Engineer: A lone tryptophan sits in the helical binding site of our target, a DUF6624 domain-containing protein from Flavobacteriales. The target's sequence is MSKRDSVGNNNQERIKKLYDRYGYLGFDKVGSNETDFWISIQHADNDVEFQKKMMKALKKEIRRNNAPKLHYAMLEDRIAINTDQKQRFGSQVAYNKLGQAVPKNGLTDSAHVEQLRKEYDMPSFKKYYNDMTIMHYEMNKESLNKKGIHEPQLYK

The starting minibinder, 74 residues long, is MEKDFTKEELKEILKDIKKELLRAIPKAFEESPGDKEMKKRFIKYLEEVQKPNSDDKPDTKLIPLIEALFSKFK

How do they meet?

Analyst: All structures and outcomes here come from computation, and none from experiment. The binder's Ile63, in helix 3, rests against that tryptophan, target Trp38, while its Glu67 hydrogen bonds to target His43. Binder helix 1 runs along target Asn11, Arg14, Asn33 and Phe37, and helix 2 reaches target Met139.

Engineer: Take that as the reference, with every replacement made in the binder. What do Ile63Thr and Lys74Arg do?

Analyst: The design comes out level in the prediction, so the reference stands. Thr63 keeps isoleucine's contacts with target Trp38 and Met74 and adds Leu70, perhaps because it retains a branched shape and a methyl group. At the binder's tail, Arg74 preserves the salt bridge to target Asp45, but its positive charge still lies near target Arg78.

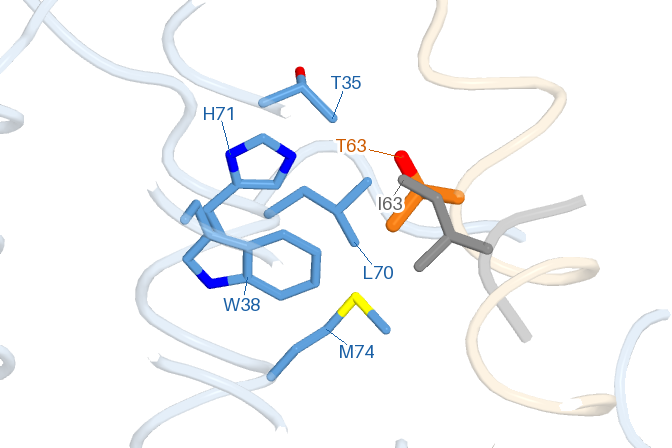
Ile63Thr near Trp38, Leu70 and Met74, with the old side chain in gray, the new one in orange and target residues in blue. The close-ups each come from a single predicted structure, whose polar contacts are dashed; some don't hold up in repeat predictions, and the text doesn't count them.

Engineer: How about Asp16Glu with Phe73Leu?

Analyst: It performs about the same in silico and is not adopted. In the reference, Asp16 in helix 1 forms a salt bridge with target Arg14, and the backbone of Phe73, in the tail, hydrogen bonds to target Arg4. The variant cannot be placed reliably, so whether either bond survives is unknown.

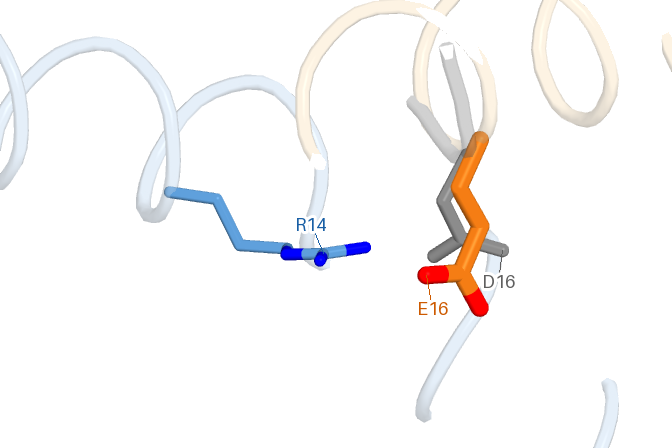
Asp16Glu beside target Arg14.

Engineer: And Met38Ala together with Ala68Trp?

Analyst: That pair is predicted to improve binding and becomes the reference. Ala68, in helix 3, only grazes target Met132. Trp68 spreads across target Tyr95, Met135, His136 and Met139, and hydrogen bonds to His136. In helix 2, Ala38 still touches target Met139, as the methionine does. A broad ring filling an aromatic and methionine-rich surface is the likely explanation, although the two replacements are not tested separately.

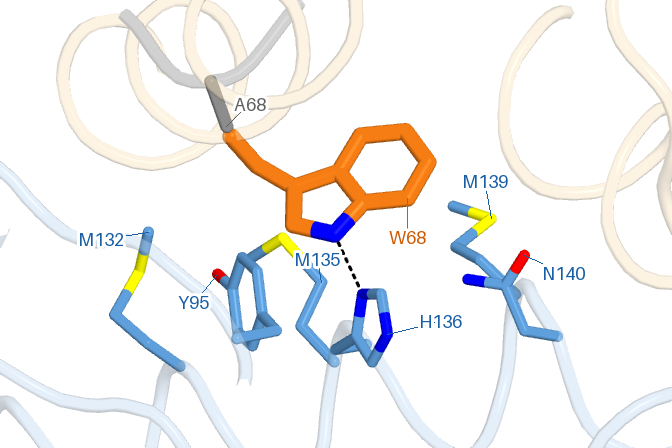
Ala68Trp among target Tyr95, Met132, Met135, His136 and Met139.

Engineer: What happens with Phe5Leu and Ala24Gly?

Analyst: Predicted binding is essentially unchanged, and the reference stays. In the binder's opening loop, Leu5 lies against target Tyr22 and keeps the backbone hydrogen bond to it, just like phenylalanine. Position 24, in helix 1, makes no lasting target contact as either alanine or glycine.

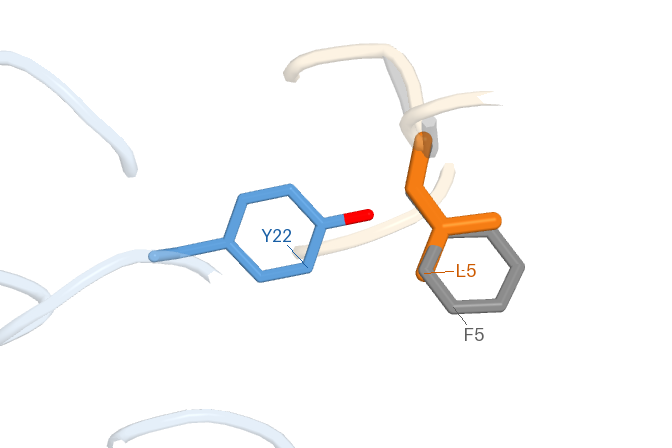
Phe5Leu beside target Tyr22.

Engineer: Suppose we use Phe5Ala with Ile66Tyr.

Analyst: This design comes out neither ahead nor behind in the prediction and is set aside. Ala5 gives up the side-chain contact with target Tyr22 but holds the backbone bond, which may be what matters there. In helix 3, Ile66 only brushes target Ile39 and His43, whereas Tyr66 settles against Ile39. A loss and a gain could also be cancelling.

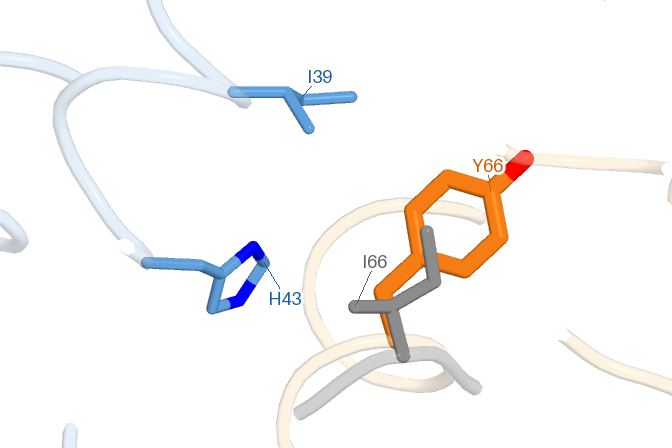
Ile66Tyr near target Ile39 and His43.

Engineer: What about Lys11Met and Ile17Arg, both in helix 1?

Analyst: They are predicted to impair binding severely, so neither is kept. In the reference, Lys11 lies along target Val30 and Asn33, and Ile17 nestles against target Asn11, Arg14 and Ile15. The variant has no dependable placement. Arginine would bring a positive charge to a partly hydrophobic spot beside target Arg14, a plausible problem, but Met11 may contribute too.

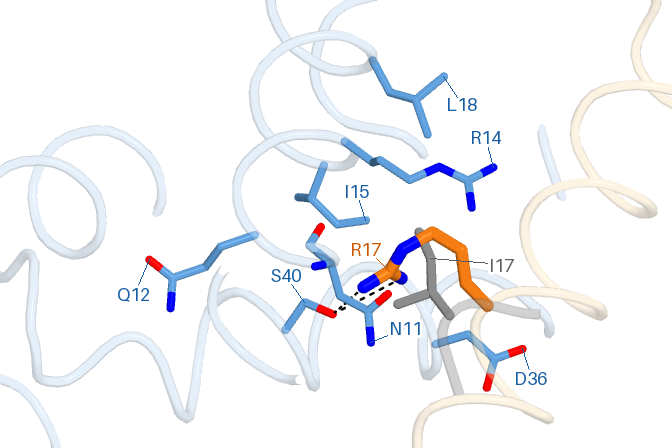
Ile17Arg near target Asn11, Arg14, Ile15 and Leu18.

Engineer: In helix 3, how do Leu62Asn and Ile63Phe fare?

Analyst: The design underperforms in silico, leaving the reference in place. Asn62 loses leucine's faint contact with target Ile39. Phe63 touches target Trp38, Leu70 and Met74, the same residues as the tolerated threonine, so its contacts alone do not explain the decline. The ring may fit less comfortably, or asparagine, a poor helix former, may weaken helix 3.

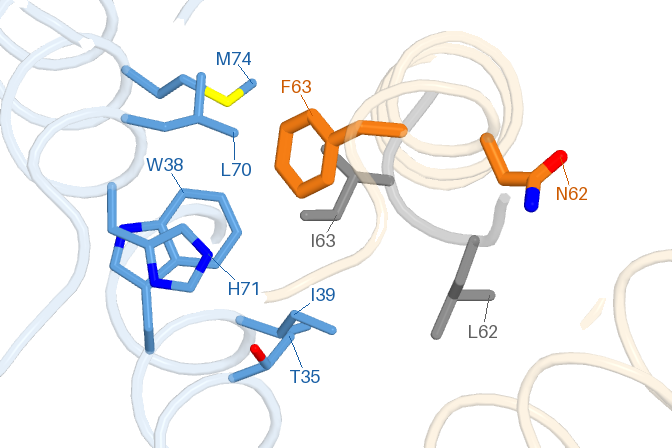
Ile63Phe and Leu62Asn near target Trp38, Ile39, Leu70 and Met74.

Engineer: And if we combine Ile17Glu with Lys57Glu?

Analyst: That comes out behind in the prediction and is dropped. Glu17 hydrogen bonds to target Asn11 and forms a salt bridge with target Arg14, but it loses isoleucine's contact with target Ile15, and the binder's Asp16 loses its own bridge to Arg14. The design thus appears to trade one salt bridge for another while surrendering hydrophobic contact. Glu57, in a loop, loses only lysine's slight touch on target Ser32.

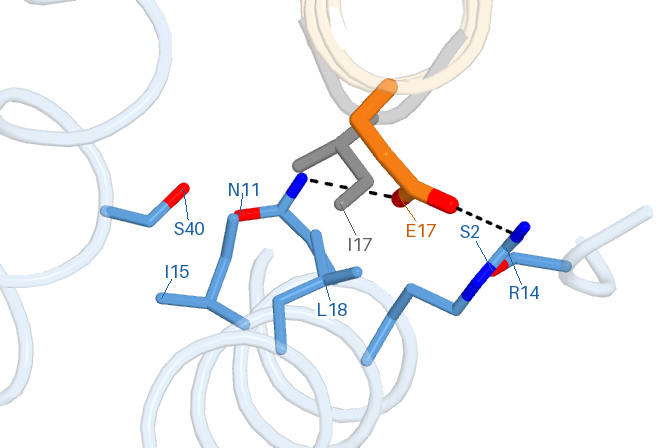
Ile17Glu near target Asn11, Arg14 and Ile15.

Engineer: What is the effect of Glu2Pro and Ala38Leu?

Analyst: They are predicted to destabilize the complex, and the reference holds. Near the binder's N-terminus, Pro2 has a backbone hydrogen bond to target Arg21 in place of glutamate's salt bridge. Leu38 keeps alanine's contact with target Met139 and also reaches Asn140. The lost charge pair might outweigh that addition, or leucine might crowd the interface.

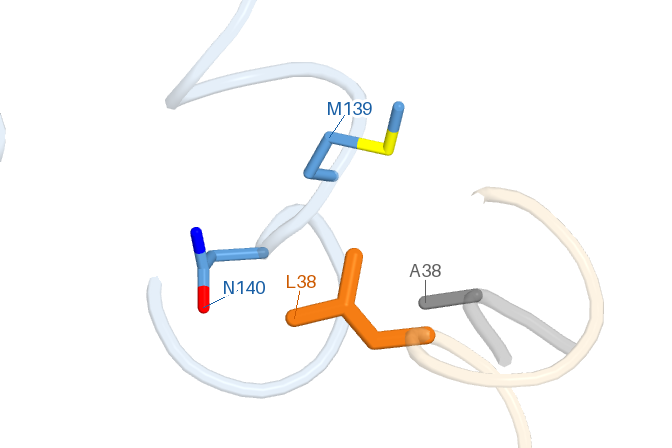
Ala38Leu beside target Met139 and Asn140, with the old binder laid onto the new pose.

Engineer: How does Ile63Lys do alongside Phe70Leu?

Analyst: The design falls far behind in the prediction and is discarded. No trustworthy arrangement emerges, so only the old contacts are available: Ile63 against target Trp38 and Met74, and Phe70, further along helix 3, against target His43. Burying a lysine in the first spot could be costly, as could removing the ring from the second.

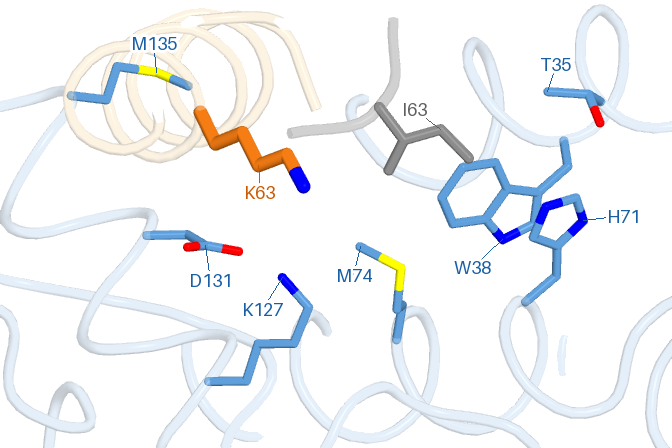
Ile63Lys near target Trp38, His71 and Met74, with the variant laid onto the earlier design's pose.

Engineer: Consider Leu14Val with Ser71Ala.

Analyst: It outperforms the reference in silico and takes its place. In helix 1, Leu14 contacts target Leu25, Val30, Asn33 and Phe37, while Val14 sits against Asn33, Asp36 and Phe37. The binder's Ile13 now reaches target Leu18, and its Lys18 pairs with target Asp36, so the smaller side chain may let the helix seat differently. Ala71, like the serine, just skims target Val93 and Tyr95, but it could help by favoring helix 3's fold.

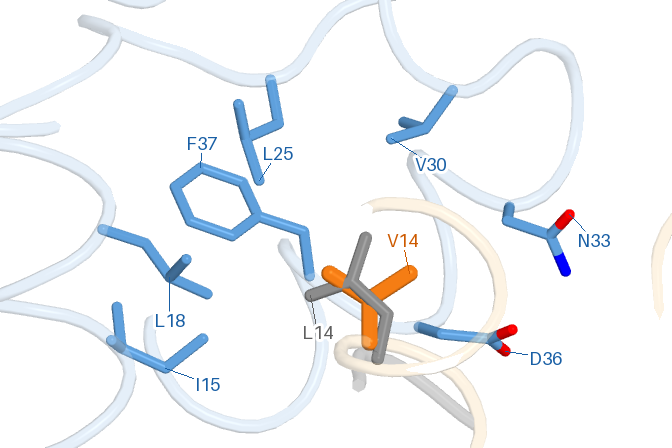
Leu14Val among target Leu25, Val30, Asn33, Asp36 and Phe37.

Engineer: What do Lys11Asn and Glu20Met give?

Analyst: They are predicted to impair binding, so we keep the reference. Lys11 lies against target Val30 and Asn33; Asn11 keeps the first contact and hydrogen bonds to the second. Also in helix 1, Met20 brushes target Val7, Asn11 and Arg14, where glutamate brushes only Asn11. The binder's Ile13 loses target Leu18 and its Val14 loses target Asn33, suggesting a looser helix that the new bond does not make up for.

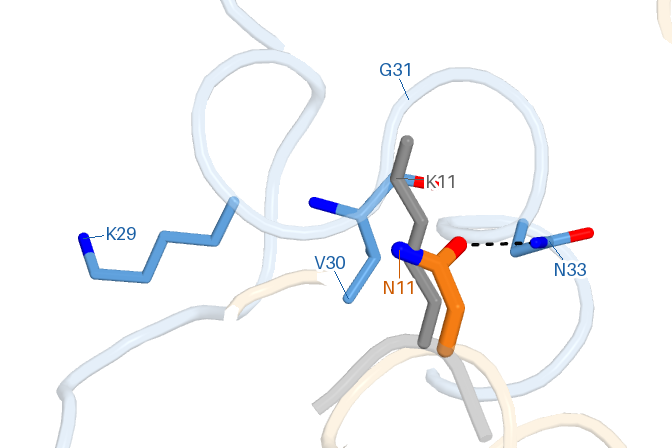
Lys11Asn near target Val30 and Asn33.

Engineer: And Asp16Glu paired with Phe70Thr?

Analyst: This design underperforms badly in silico and is not retained. Glu16 loses aspartate's salt bridge to target Arg14. Thr70 still touches target His43, but offers much less surface than a phenyl ring. Since Asp16Glu also appears in an earlier design that holds level, suspicion leans toward position 70, though that comparison involves a different reference and an uncertain structure.

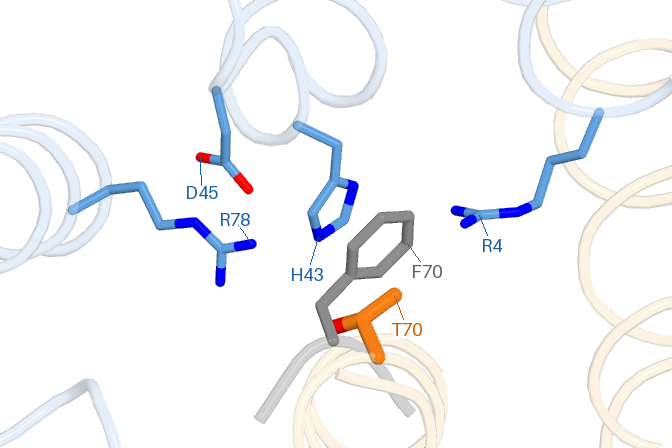
Phe70Thr near target Arg4, His43, Asp45 and Arg78.

Engineer: Where do Val14Arg and Glu20Asp land?

Analyst: Far behind in the prediction, and the reference is unchanged. The model finds no convincing way to dock this variant. In the reference, Val14 fits against target Asn33, Asp36 and Phe37, while Glu20 hardly reaches target Asn11. A long, charged arginine probably suits that compact space poorly, even with an aspartate nearby, but Asp20 could also weaken the helix.

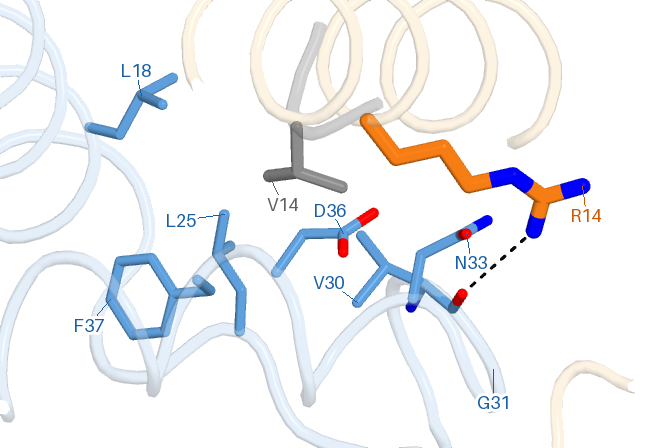
Val14Arg near target Val30, Asn33, Asp36 and Phe37.

Engineer: What about the neighboring replacements Ile66Asn and Glu67Thr?

Analyst: They are predicted to destabilize the complex greatly and are left out. In the reference, Ile66 rests on target His43, and Glu67 hydrogen bonds to target His43 and Gln92 while touching Met74. In the variant the binder shifts. Asn66 takes over bonding to His43 and touches target Gln42 and Met74, while Thr67 meets target Gln92 and Val93 and bonds to Tyr128. These shorter side chains seem unable to reproduce the original arrangement, despite their new bonds.

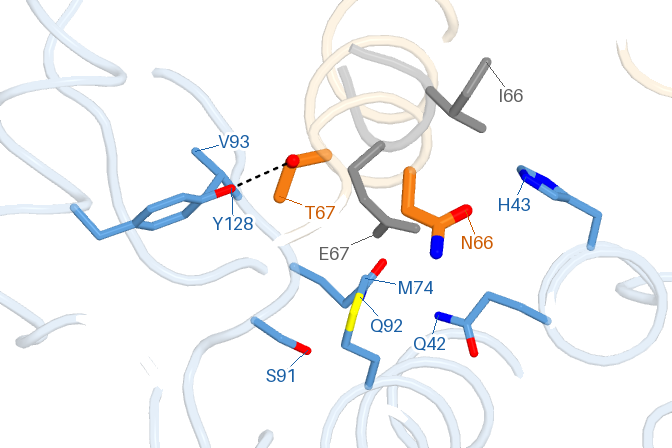
Glu67Thr and Ile66Asn near target Gln42, His43, Met74, Gln92 and Tyr128.

Engineer: How do Lys15Arg and Phe42Val compare?

Analyst: Predicted binding hardly moves, so the reference remains. In helix 1, Arg15 hydrogen bonds to target Asn33, which lysine simply leans on. In helix 2, Val42 makes firmer contact with target Met139 than phenylalanine does. Both positions appear tolerant of these changes.

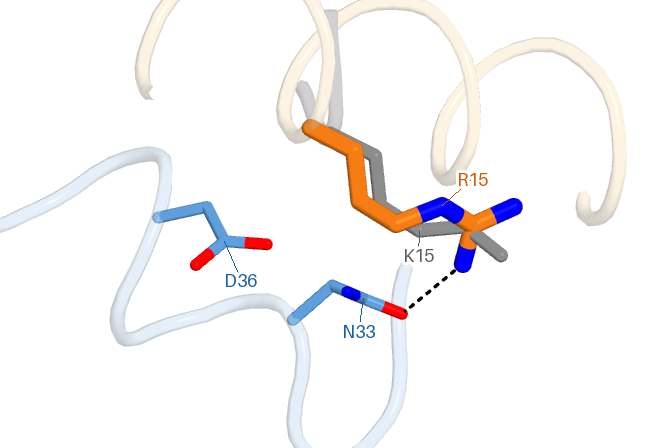
Lys15Arg near target Asn33 and Asp36.

Engineer: What comes of Glu37Gln with Lys72Thr?

Analyst: The design comes out ahead in the prediction and is the new reference. Glu37, in helix 2, places a negative charge against target Glu142; Gln37 keeps the contact without the repulsion. In helix 3, Lys72 has no consistent partner, whereas Thr72 rests on target Tyr95. The binder's Asp59 also gains contact with target Thr35. Either replacement, or both, could account for the gain.

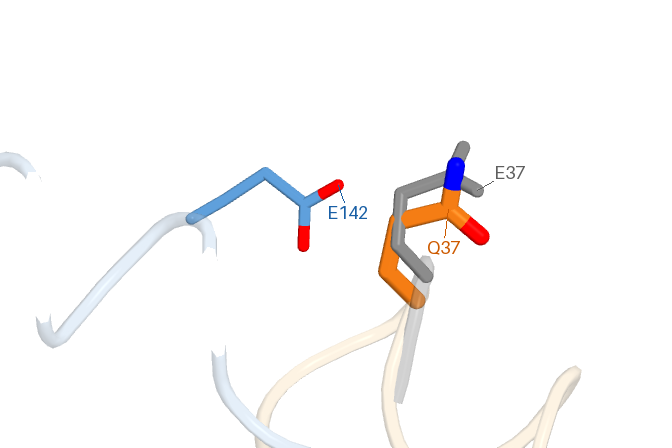
Glu37Gln beside target Glu142.

Engineer: And Val14Gln with Ile66Lys?

Analyst: They are predicted to impair binding sharply and are not carried forward. The variant's position on the target is unresolved. In the reference, Val14 contacts target Val30, Asn33, Asp36 and Phe37, and Ile66 contacts target His43. Both become longer and polar, so lost hydrophobic packing is a reasonable inference, though it cannot be assigned to either one.

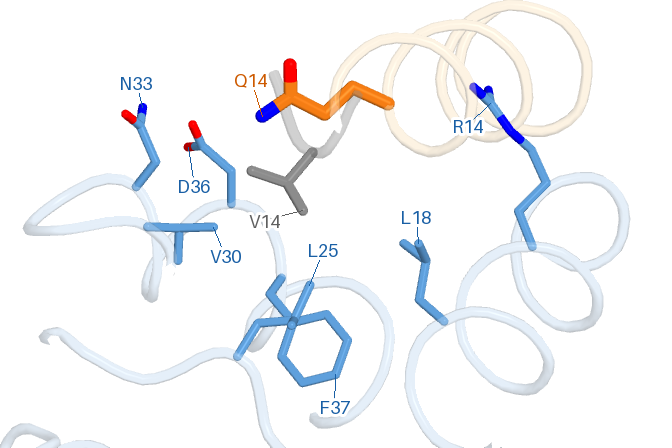
Val14Gln near target Val30, Asn33, Asp36 and Phe37, with the variant laid onto the earlier design's pose.

Engineer: Which design is best overall?

Analyst: The current reference, which carries Leu14Val, Glu37Gln, Met38Ala, Ala68Trp, Ser71Ala and Lys72Thr. It far outperforms the start in silico, and its interface is modelled with confidence. Its sequence is MEKDFTKEELKEIVKDIKKELLRAIPKAFEESPGDKQAKKRFIKYLEEVQKPNSDDKPDTKLIPLIEWLFATFK

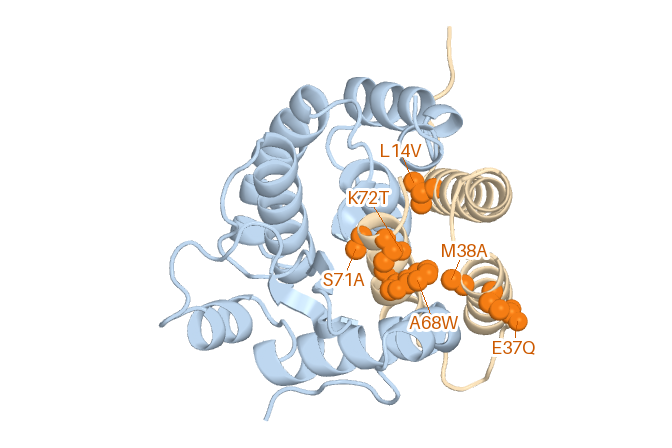
The final complex, with the target in pale blue, the binder in pale orange and side chains that differ from the start as orange spheres.

Engineer: So what does this target want from a binder?

Analyst: The replacements come in pairs, so preferences at single positions are inferences. In binder helix 3, the predictions favor tryptophan at 68 against target Tyr95, Met135, His136 and Met139, with small residues at 71 and 72 beside Tyr95. They also favor a compact branched residue at 63 against target Trp38, glutamate at 67 bonding to target His43 and Gln92, and largely nonpolar side chains at 66 and 70 around His43, preferably a ring at 70.

In helix 1, they favor a small hydrophobic residue at 14 against target Phe37, isoleucine at 17 against target Ile15, lysine at 11, and the salt bridges from Asp16 to target Arg14 and from Lys18 to target Asp36. In helix 2, a neutral residue at 37 suits target Glu142, and alanine suffices at 38. Positions 5, 15 and 42 look more permissive.

The predictions argue against charges at binder positions 14, 17, 63 and 66, against shortening Glu67 or Phe70, and against giving up hydrophobic packing to gain a hydrogen bond or salt bridge.